Minibinder design against a Synechococcus AAA ATPase

Target sequence, possibly a single domain of the protein: MLIGPPGSGKSTLAATLAESLRAPVVSSDNLRQELWGDAGIQGPWSELEPRLHGAIDNALAAAGTVIMDATHAQLSWRQRLMQRHQEARRVQWIGWWLQTPLHQCLAWNRSRHRHVPEPIIRAMHKRLTTPPDQPDPSEGFTSLIRLNPCGACLNKQVNRALQIIHSHEER

Starting binder, 63 residues: QTIQERVLELYDEMMEQEPNSEEIDEYMDEAFDMLERYADENPGFTDYEEDKDFIISLFRSVF

Folding the sequences together gives this model.
Amino acid sequence: MLIGPPGSGKSTLAATLAESLRAPVVSSDNLRQELWGDAGIQGPWSELEPRLHGAIDNALAAAGTVIMDATHAQLSWRQRLMQRHQEARRVQWIGWWLQTPLHQCLAWNRSRHRHVPEPIIRAMHKRLTTPPDQPDPSEGFTSLIRLNPCGACLNKQVNRALQIIHSHEER
Amino acid sequence: QTIQERVLELYDEMMEQEPNSEEIDEYMDEAFDMLERYADENPGFTDYEEDKDFIISLFRSVF
Repeated sequence: MLIGPPGSGKSTLAATLAESLRAPVVSSDNLRQELWGDAGIQGPWSELEPRLHGAIDNALAAAGTVIMDATHAQLSWRQRLMQRHQEARRVQWIGWWLQTPLHQCLAWNRSRHRHVPEPIIRAMHKRLTTPPDQPDPSEGFTSLIRLNPCGACLNKQVNRALQIIHSHEER
Repeated sequence: QTIQERVLELYDEMMEQEPNSEEIDEYMDEAFDMLERYADENPGFTDYEEDKDFIISLFRSVF
């Protein structure tokens, strides 16, 4: 599960993880493209959410691992996603929290082809940095990984985190 | 108070209620209804498409 506001570097992280884990990426934008022919269309959540769970099920069946690329700004949505797939104890949830500074989120957003309105980026960044929506290991994550794309090379940060996750699985 | 500020308040109310997907659709419909009522009440309102895109972008970030 990737966690971060718009402009935090989630798509770069998703690509890095997909390559390192040889795992498919499930993204809400791709599902909107499939459902409505345009990734920019805001369709009903009641149609999108069941399709998202189906895509996760298919990816897990085909590859054993799936990467979830969305904002995940709300605690209850993160918990619903994990609960939907944890009942058989077949899924371990790793949270990949991008702690990108707000000013960098705004700067990267300005450099993109499609811009998210800056008040939205500020609101999502605030939600992810304050209780109750701030990511916390107690939510049901096997591991919650904190990344800063402005720091060391992202590939090195990911590889270090994967080694730590492996050591936790041996417990 | 701008329409964007009113929509953000509605969004924050929604997030506190821990809504299911159908309830989110109801809030999203209310946000668009707020924009339509505002546009009807304010002849010469020029920010309709900007505010529509704002609502879309906001609800897109829920999941």

The site on the target includes helical residues D29, R32, W45, S46, E49, L52, S76, W77, R80, P119, I120, M124 and R127, with loops around Q42, T71 and P117. Every structure and effect described here comes from computation, not measurement. Each candidate alters the binder and is compared with the incumbent, the best design so far.

Candidate 1. The changes are E22->I in helix 2, where the glutamate grazes target S46, and S61->G in helix 3, where the serine rests on target M124. Predicted affinity is retained from the starting design, which remains the incumbent. The complex is too uncertain to assign new contacts, but neither original side chain appears essential.

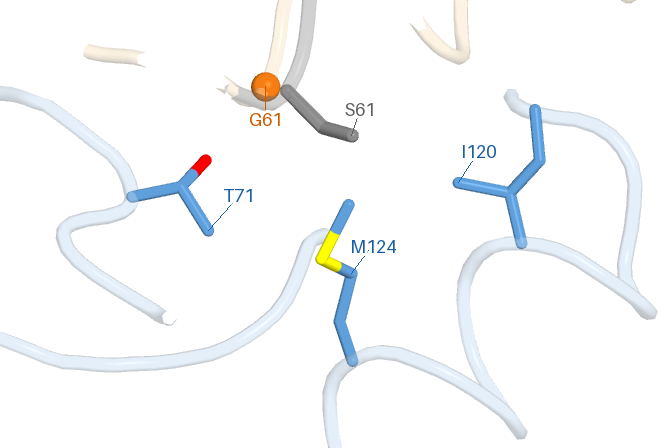
S61->G near target T71, I120 and M124, with the old side chain gray, the new one orange and target residues blue. Each close-up shows one of several predicted models, with close polar atoms joined by dashes; the text counts only contacts that most of the models share.

Candidate 2. L58->M replaces a helix 3 leucine against target I120. F63->I replaces the terminal phenylalanine, which contacts target W45, L52 and W77 and shares a backbone hydrogen bond with T71. With both, the binder is predicted to hold the target about as firmly. M58 keeps I120, while I63 trades L52 for A70 and still bonds to T71. An aromatic ring seems dispensable here.

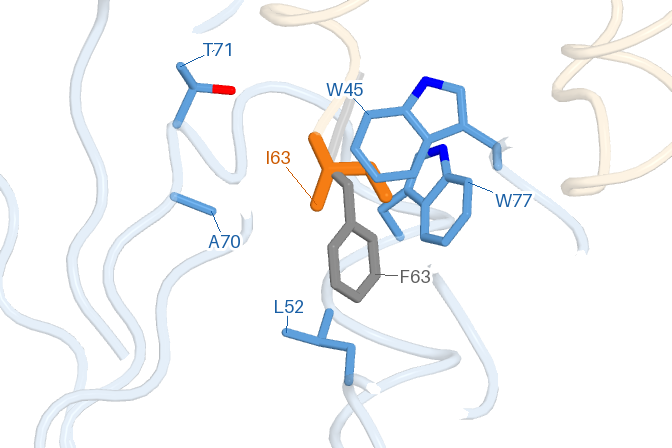
F63->I among target W45, L52, A70, T71 and W77.

Candidate 3. I56->L alters a helix 3 residue that only brushes target G40 and Q42. The substitution is neutral with respect to predicted affinity. L56 settles against Q42, but a nonpolar contact with this polar loop residue apparently adds little.

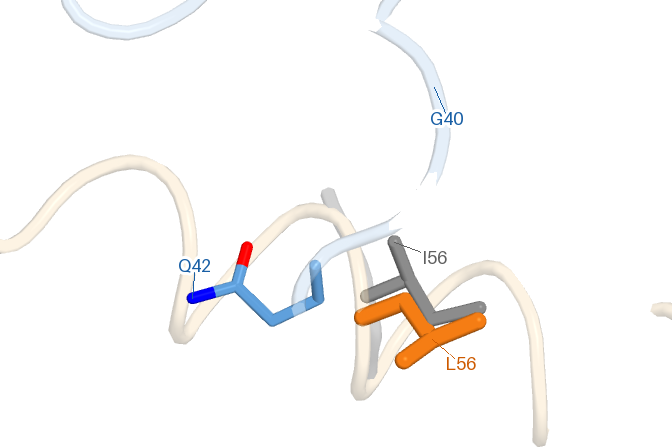
I56->L beside target G40 and Q42.

Candidate 4. E22->G removes the helix 2 side chain that skims target S46. Modelled affinity is essentially unchanged. G22 makes no lasting contact, which, together with candidate 1, suggests a peripheral position.

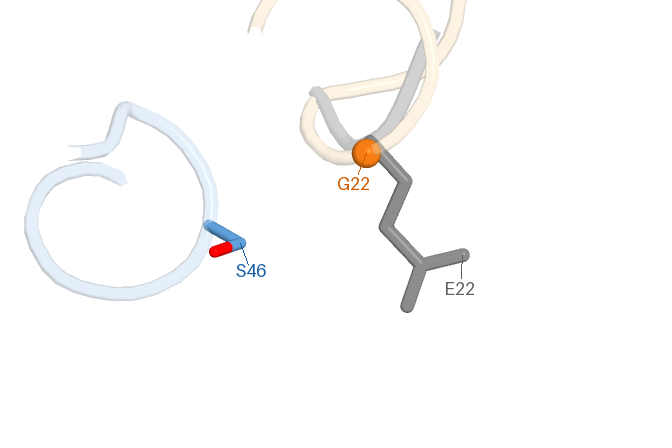
E22->G beside target S46.

Candidate 5. R60->L replaces a helix 3 arginine that forms a salt bridge with target D29, hydrogen-bonds to the A39 backbone and lies against R32 and G40, close to the like charges of R32 and R114. For predicted binding, the change is detrimental. No reliable arrangement emerges. Leucine cannot supply the salt bridge or the side-chain hydrogen bond, which probably outweighs any relief from repulsion.

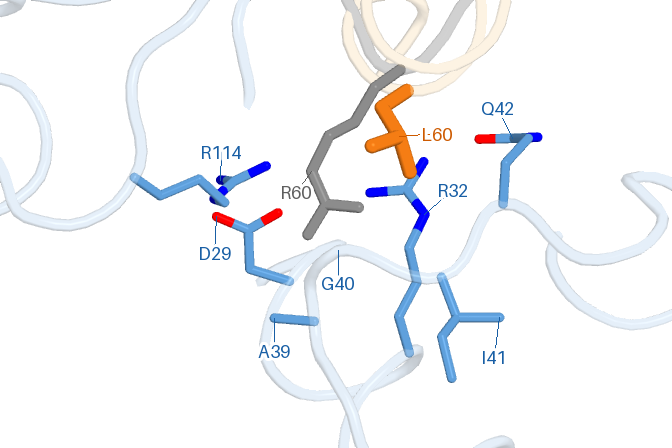
R60->L near target D29, R32, A39, G40 and R114.

Candidate 6. I56->R changes the residue at the edge of target G40 and Q42, and F63->L changes the one against target W45, L52 and W77. Predicted affinity improves, and both changes enter the incumbent. R56 scarcely reaches Q42. L63 keeps the old partners and the T71 backbone bond, and adds target S28, L48 and A70. Binder R60 gains a backbone bond to R32 and takes over from binder M28 against Q42. Leucine may fit the hydrophobic pocket better, though neither change is tested alone.

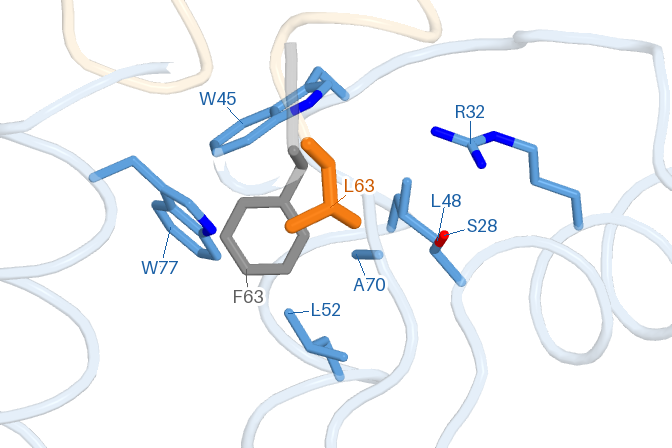
F63->L among target S28, W45, L48, L52, A70 and W77.

Candidate 7. S21->D replaces a helix 2 serine nestled against target W45 and S46. With this change, the binder is predicted to hold the target far less firmly, and its placement becomes uncertain. Aspartate would bring a negative charge near target E49, and the spot may tolerate little departure from serine.

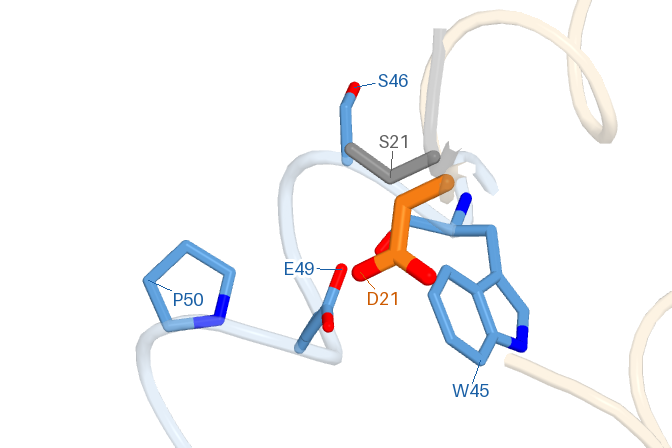
S21->D, overlaid on the earlier pose, near target W45, S46 and E49.

Candidate 8. V62->I enlarges a helix 3 residue that leans on target W45. The substitution is neutral for computed affinity. I62 reaches W77 as well, and binder L63 exchanges packing on target S28 for a backbone hydrogen bond to it. The extra methylene seems to fit without adding much.

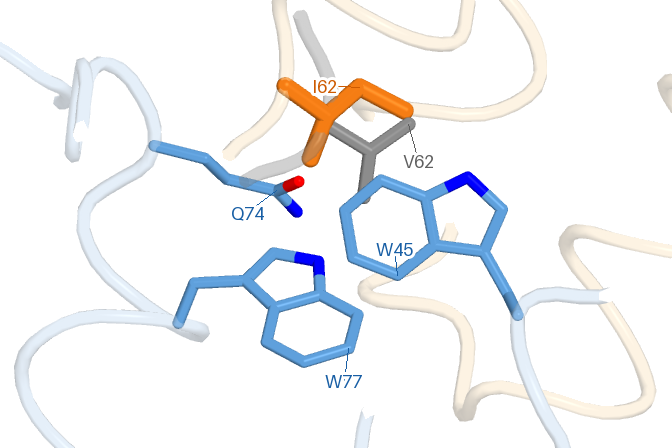
V62->I near target W45, Q74 and W77.

Candidate 9. E18->R reverses the charge of a loop residue touching target S76, and S21->P replaces the serine against target W45 and S46. Predicted affinity is reduced, and the new contacts cannot be read reliably. Proline lacks serine's hydroxyl and constrains the backbone. A sensitive position 21 would agree with candidate 7, but R18 may contribute.

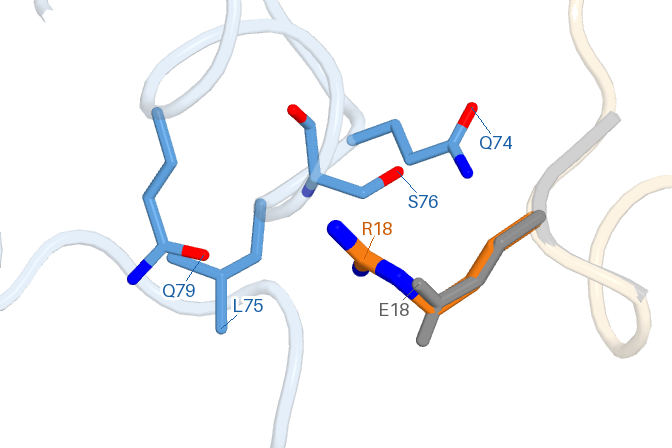
E18->R, overlaid on the earlier pose, near target Q74, L75, S76 and Q79.

Candidate 10. Both changes fall in helix 3: F54->V shrinks the residue covering target P117, P119 and I120, and V62->F enlarges the one on target W45. For predicted binding, the pair is strongly detrimental, leaving no trustworthy pose. Valine may cover too little of the proline-rich patch, phenylalanine may crowd the tryptophans, or both.

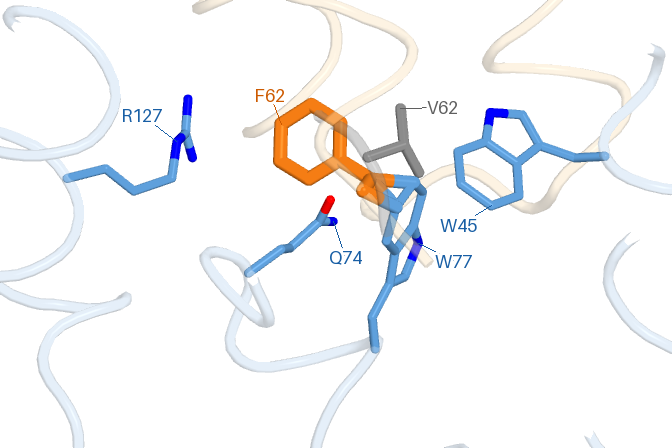
V62->F near target W45, Q74, W77 and R127.

Candidate 11. M15->Q replaces a helix 1 methionine lying on target Q74 and R127, and V62->L replaces the valine on target W45. Predicted affinity is retained. Q15 hydrogen-bonds to both of its predecessor's partners, L62 adds W77, and binder S61 gains a backbone bond to target T71. Binder Y11, E18 and F54 lose target M124, S76 and P119, respectively, so gains and losses may cancel.

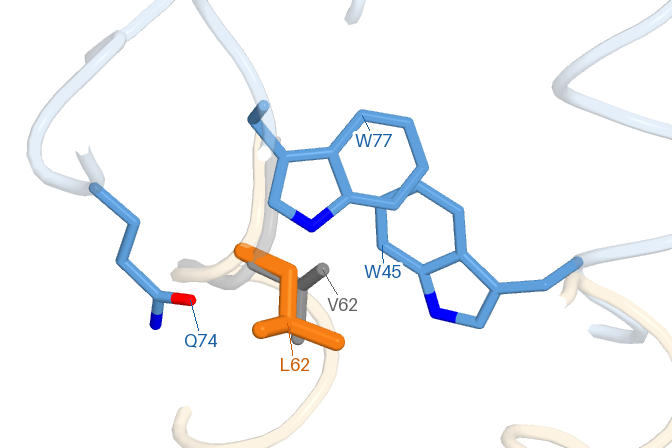
V62->L near target W45, Q74 and W77.

Candidate 12. D12->S removes a helix 1 salt bridge with target R127. D25->E lengthens a helix 2 aspartate that sits on target P44 and W45 and hydrogen-bonds to the W45 and S46 backbone and the S46 side chain. With these changes, the binder is expected to hold the target much less firmly, and it finds no dependable placement. Aspartate is well suited to capping the start of a helix, and glutamate may overreach. The lost salt bridge could also be responsible.

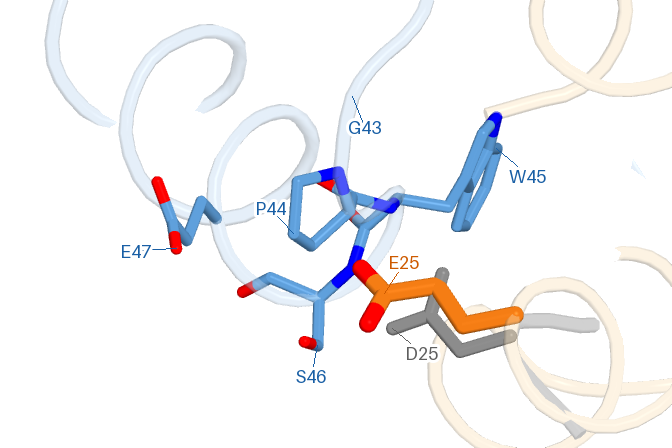
D25->E, overlaid on the earlier pose, near target P44, W45 and S46.

Candidate 13. E18->F replaces the loop glutamate by target S76, and V62->K replaces the valine on target W45. The substitutions sharply reduce predicted affinity, and the binding geometry is unresolved. Burying a lysine where aliphatic residues are tolerated is a plausible cost, although F18 cannot be excluded.

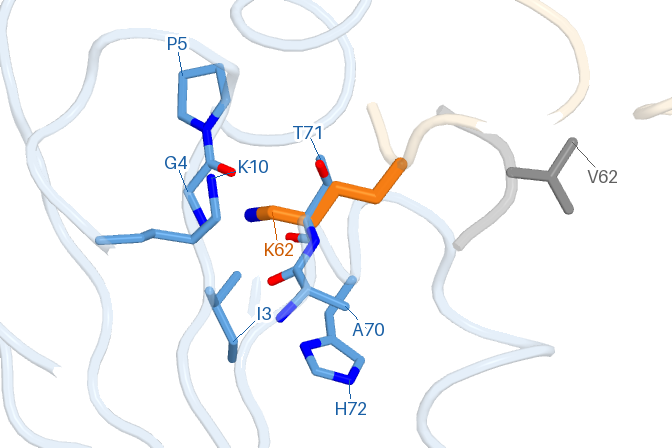
V62->K, overlaid on the earlier pose, near target K10, A70, T71 and H72.

Candidate 14. D25->S shortens the aspartate bonded to target W45 and S46, and R60->Y replaces the arginine paired with target D29. Computed affinity is greatly reduced, with no credible pose. Two polar anchors are probably disrupted together. Candidate 5 shows that replacing R60 can be costly by itself, while the share due to S25 is unknown.

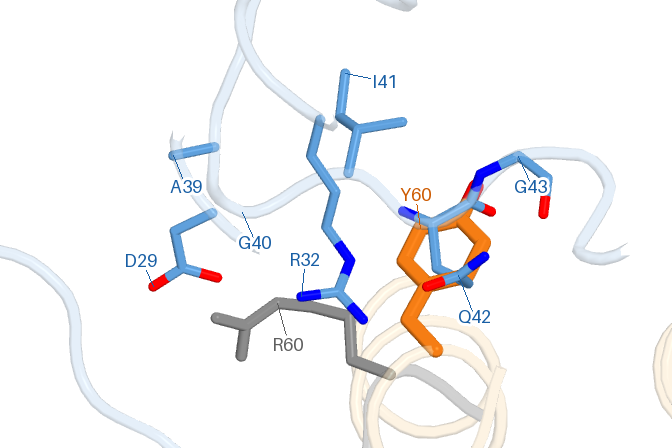
R60->Y, overlaid on the earlier pose, near target D29, R32, A39, G40 and Q42.

Candidate 15. M28->R changes a helix 2 residue in slight contact with target Q42 and G43, and F54->M changes the ring on target P117, P119 and I120. For predicted binding, the pair is highly detrimental, and the contacts are uncertain. As in candidate 10, losing a flat ring against prolines may matter, but the new charge at 28 is another possible cause.

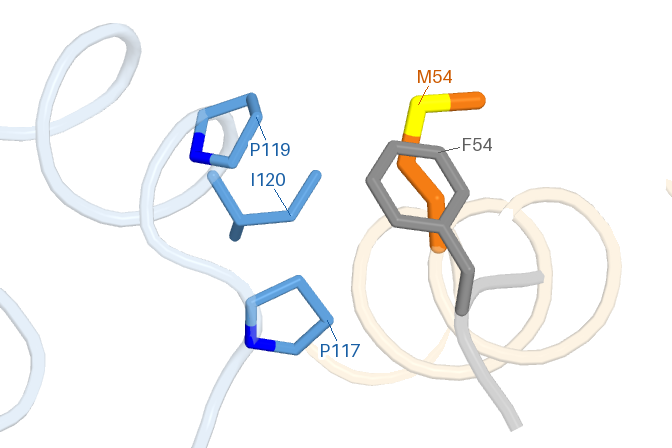
F54->M beside target P117, P119 and I120.

Candidate 16. P19->R replaces a loop proline that just reaches target R80. Predicted affinity stays level with the incumbent's. R19 bonds to R80 through its backbone, and binder M15 gains a backbone bond to target Q74. Neither addition yields an evident benefit.

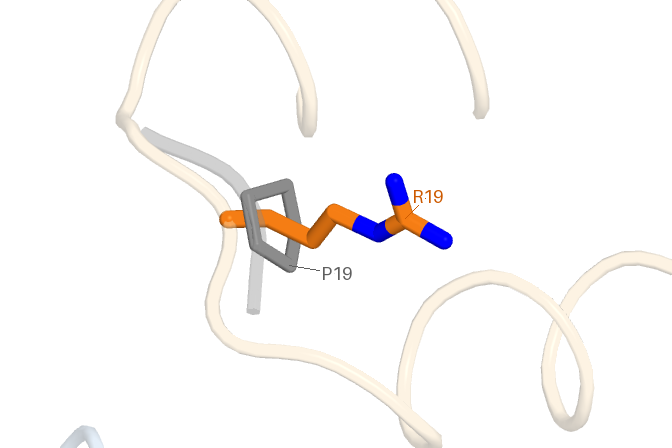
P19->R, with no target residue close enough to be drawn.

Candidate 17. M15->L replaces the helix 1 methionine on target Q74 and R127. With leucine, the binder is predicted to hold the target just as firmly. L15 keeps both contacts, and since glutamine is also tolerated in candidate 11, the position seems permissive toward side chains of this size.

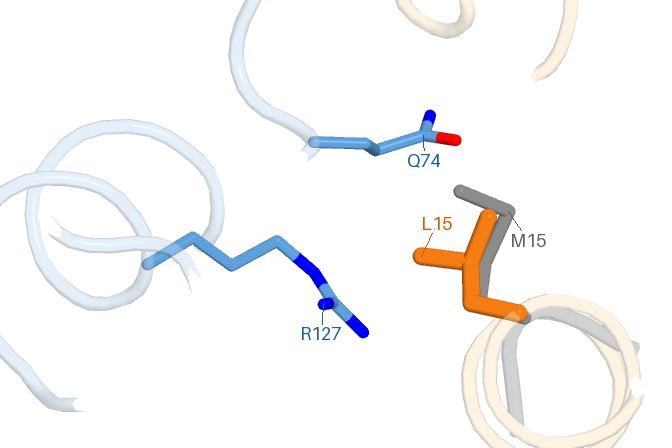
M15->L beside target Q74 and R127.

Candidate 18. S61->Q lengthens the helix 3 serine that touches target M124. The substitution greatly enhances predicted affinity and joins the incumbent. Q61 keeps M124, reaches P6 and I120, and hydrogen-bonds to T71. Binder M28 regains target Q42, while R60 loses Q42 and its backbone bond to R32, and L63 loses its backbone bond with T71. Glutamine probably fills space that serine and glycine leave empty, while offering its amide to a polar partner.

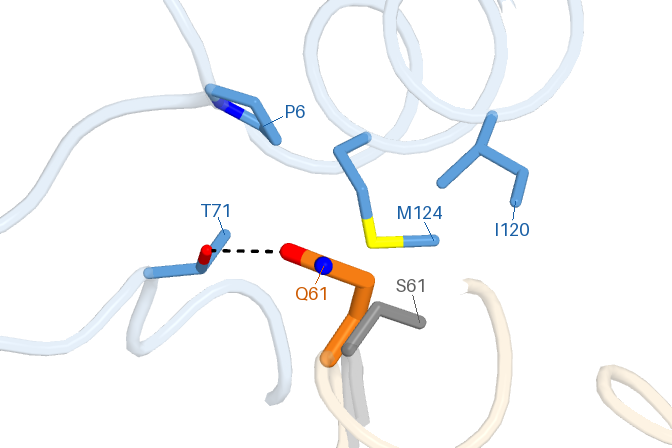
S61->Q among target P6, T71, I120 and M124.

Candidate 19. I24->V trims a helix 2 residue on target W45, and D53->Y replaces a helix 3 residue with no stable target contact. Modelled affinity is improved, and both changes are kept. V24 touches W45 and W77, while Y53 lies on P117 and hydrogen-bonds to the H115 backbone. Binder P19 shifts its backbone bond from target R80 to W77, V62 gains W77, and L63 gains H72 but leaves target S28 and W77. Tyrosine plausibly extends the interface, although the two effects are not separated.

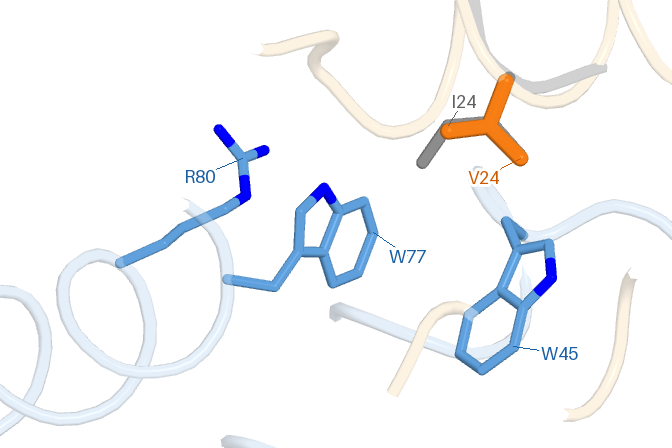
I24->V near target W45, W77 and R80.

The best design overall carries I24->V, D53->Y, I56->R, S61->Q and F63->L. Its interface is modelled with confidence, and its predicted binding is far stronger than that of the start.

Final sequence: QTIQERVLELYDEMMEQEPNSEEVDEYMDEAFDMLERYADENPGFTDYEEDKYFIRSLFRQVL

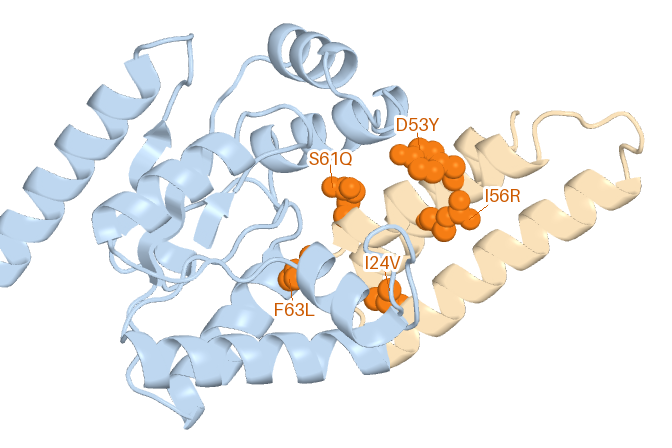
The final complex, with the target pale blue, the binder pale orange and side chains that differ from the start as orange spheres.

The predictions favor a binder that places aliphatic side chains at 24, 62 and 63 around target W45, with 24 and 62 also meeting W77 and leucine at 63 reaching L52 and A70. The clearest single gain is glutamine at 61, which combines packing on target P6, I120 and M124 with a hydrogen bond to T71. Aromatics at 53 and 54 appear to suit the patch around target P117, though the evidence comes only from paired changes.

The favored polar anchors on the binder are arginine at 60 for target D29 and a small, neutral serine at 21 beside W45, S46 and E49. Aspartates at 25, for the W45 and S46 backbone, and at 12, for R127, also look worth keeping, with less direct support. Binder positions 15, 19, 22, 56 and 58 tolerate the replacements tried. The predictions argue against aspartate at 21 and leucine at 60 and, more tentatively, against proline at 21, an aromatic or charged residue at 62, and loss of the ring at 54.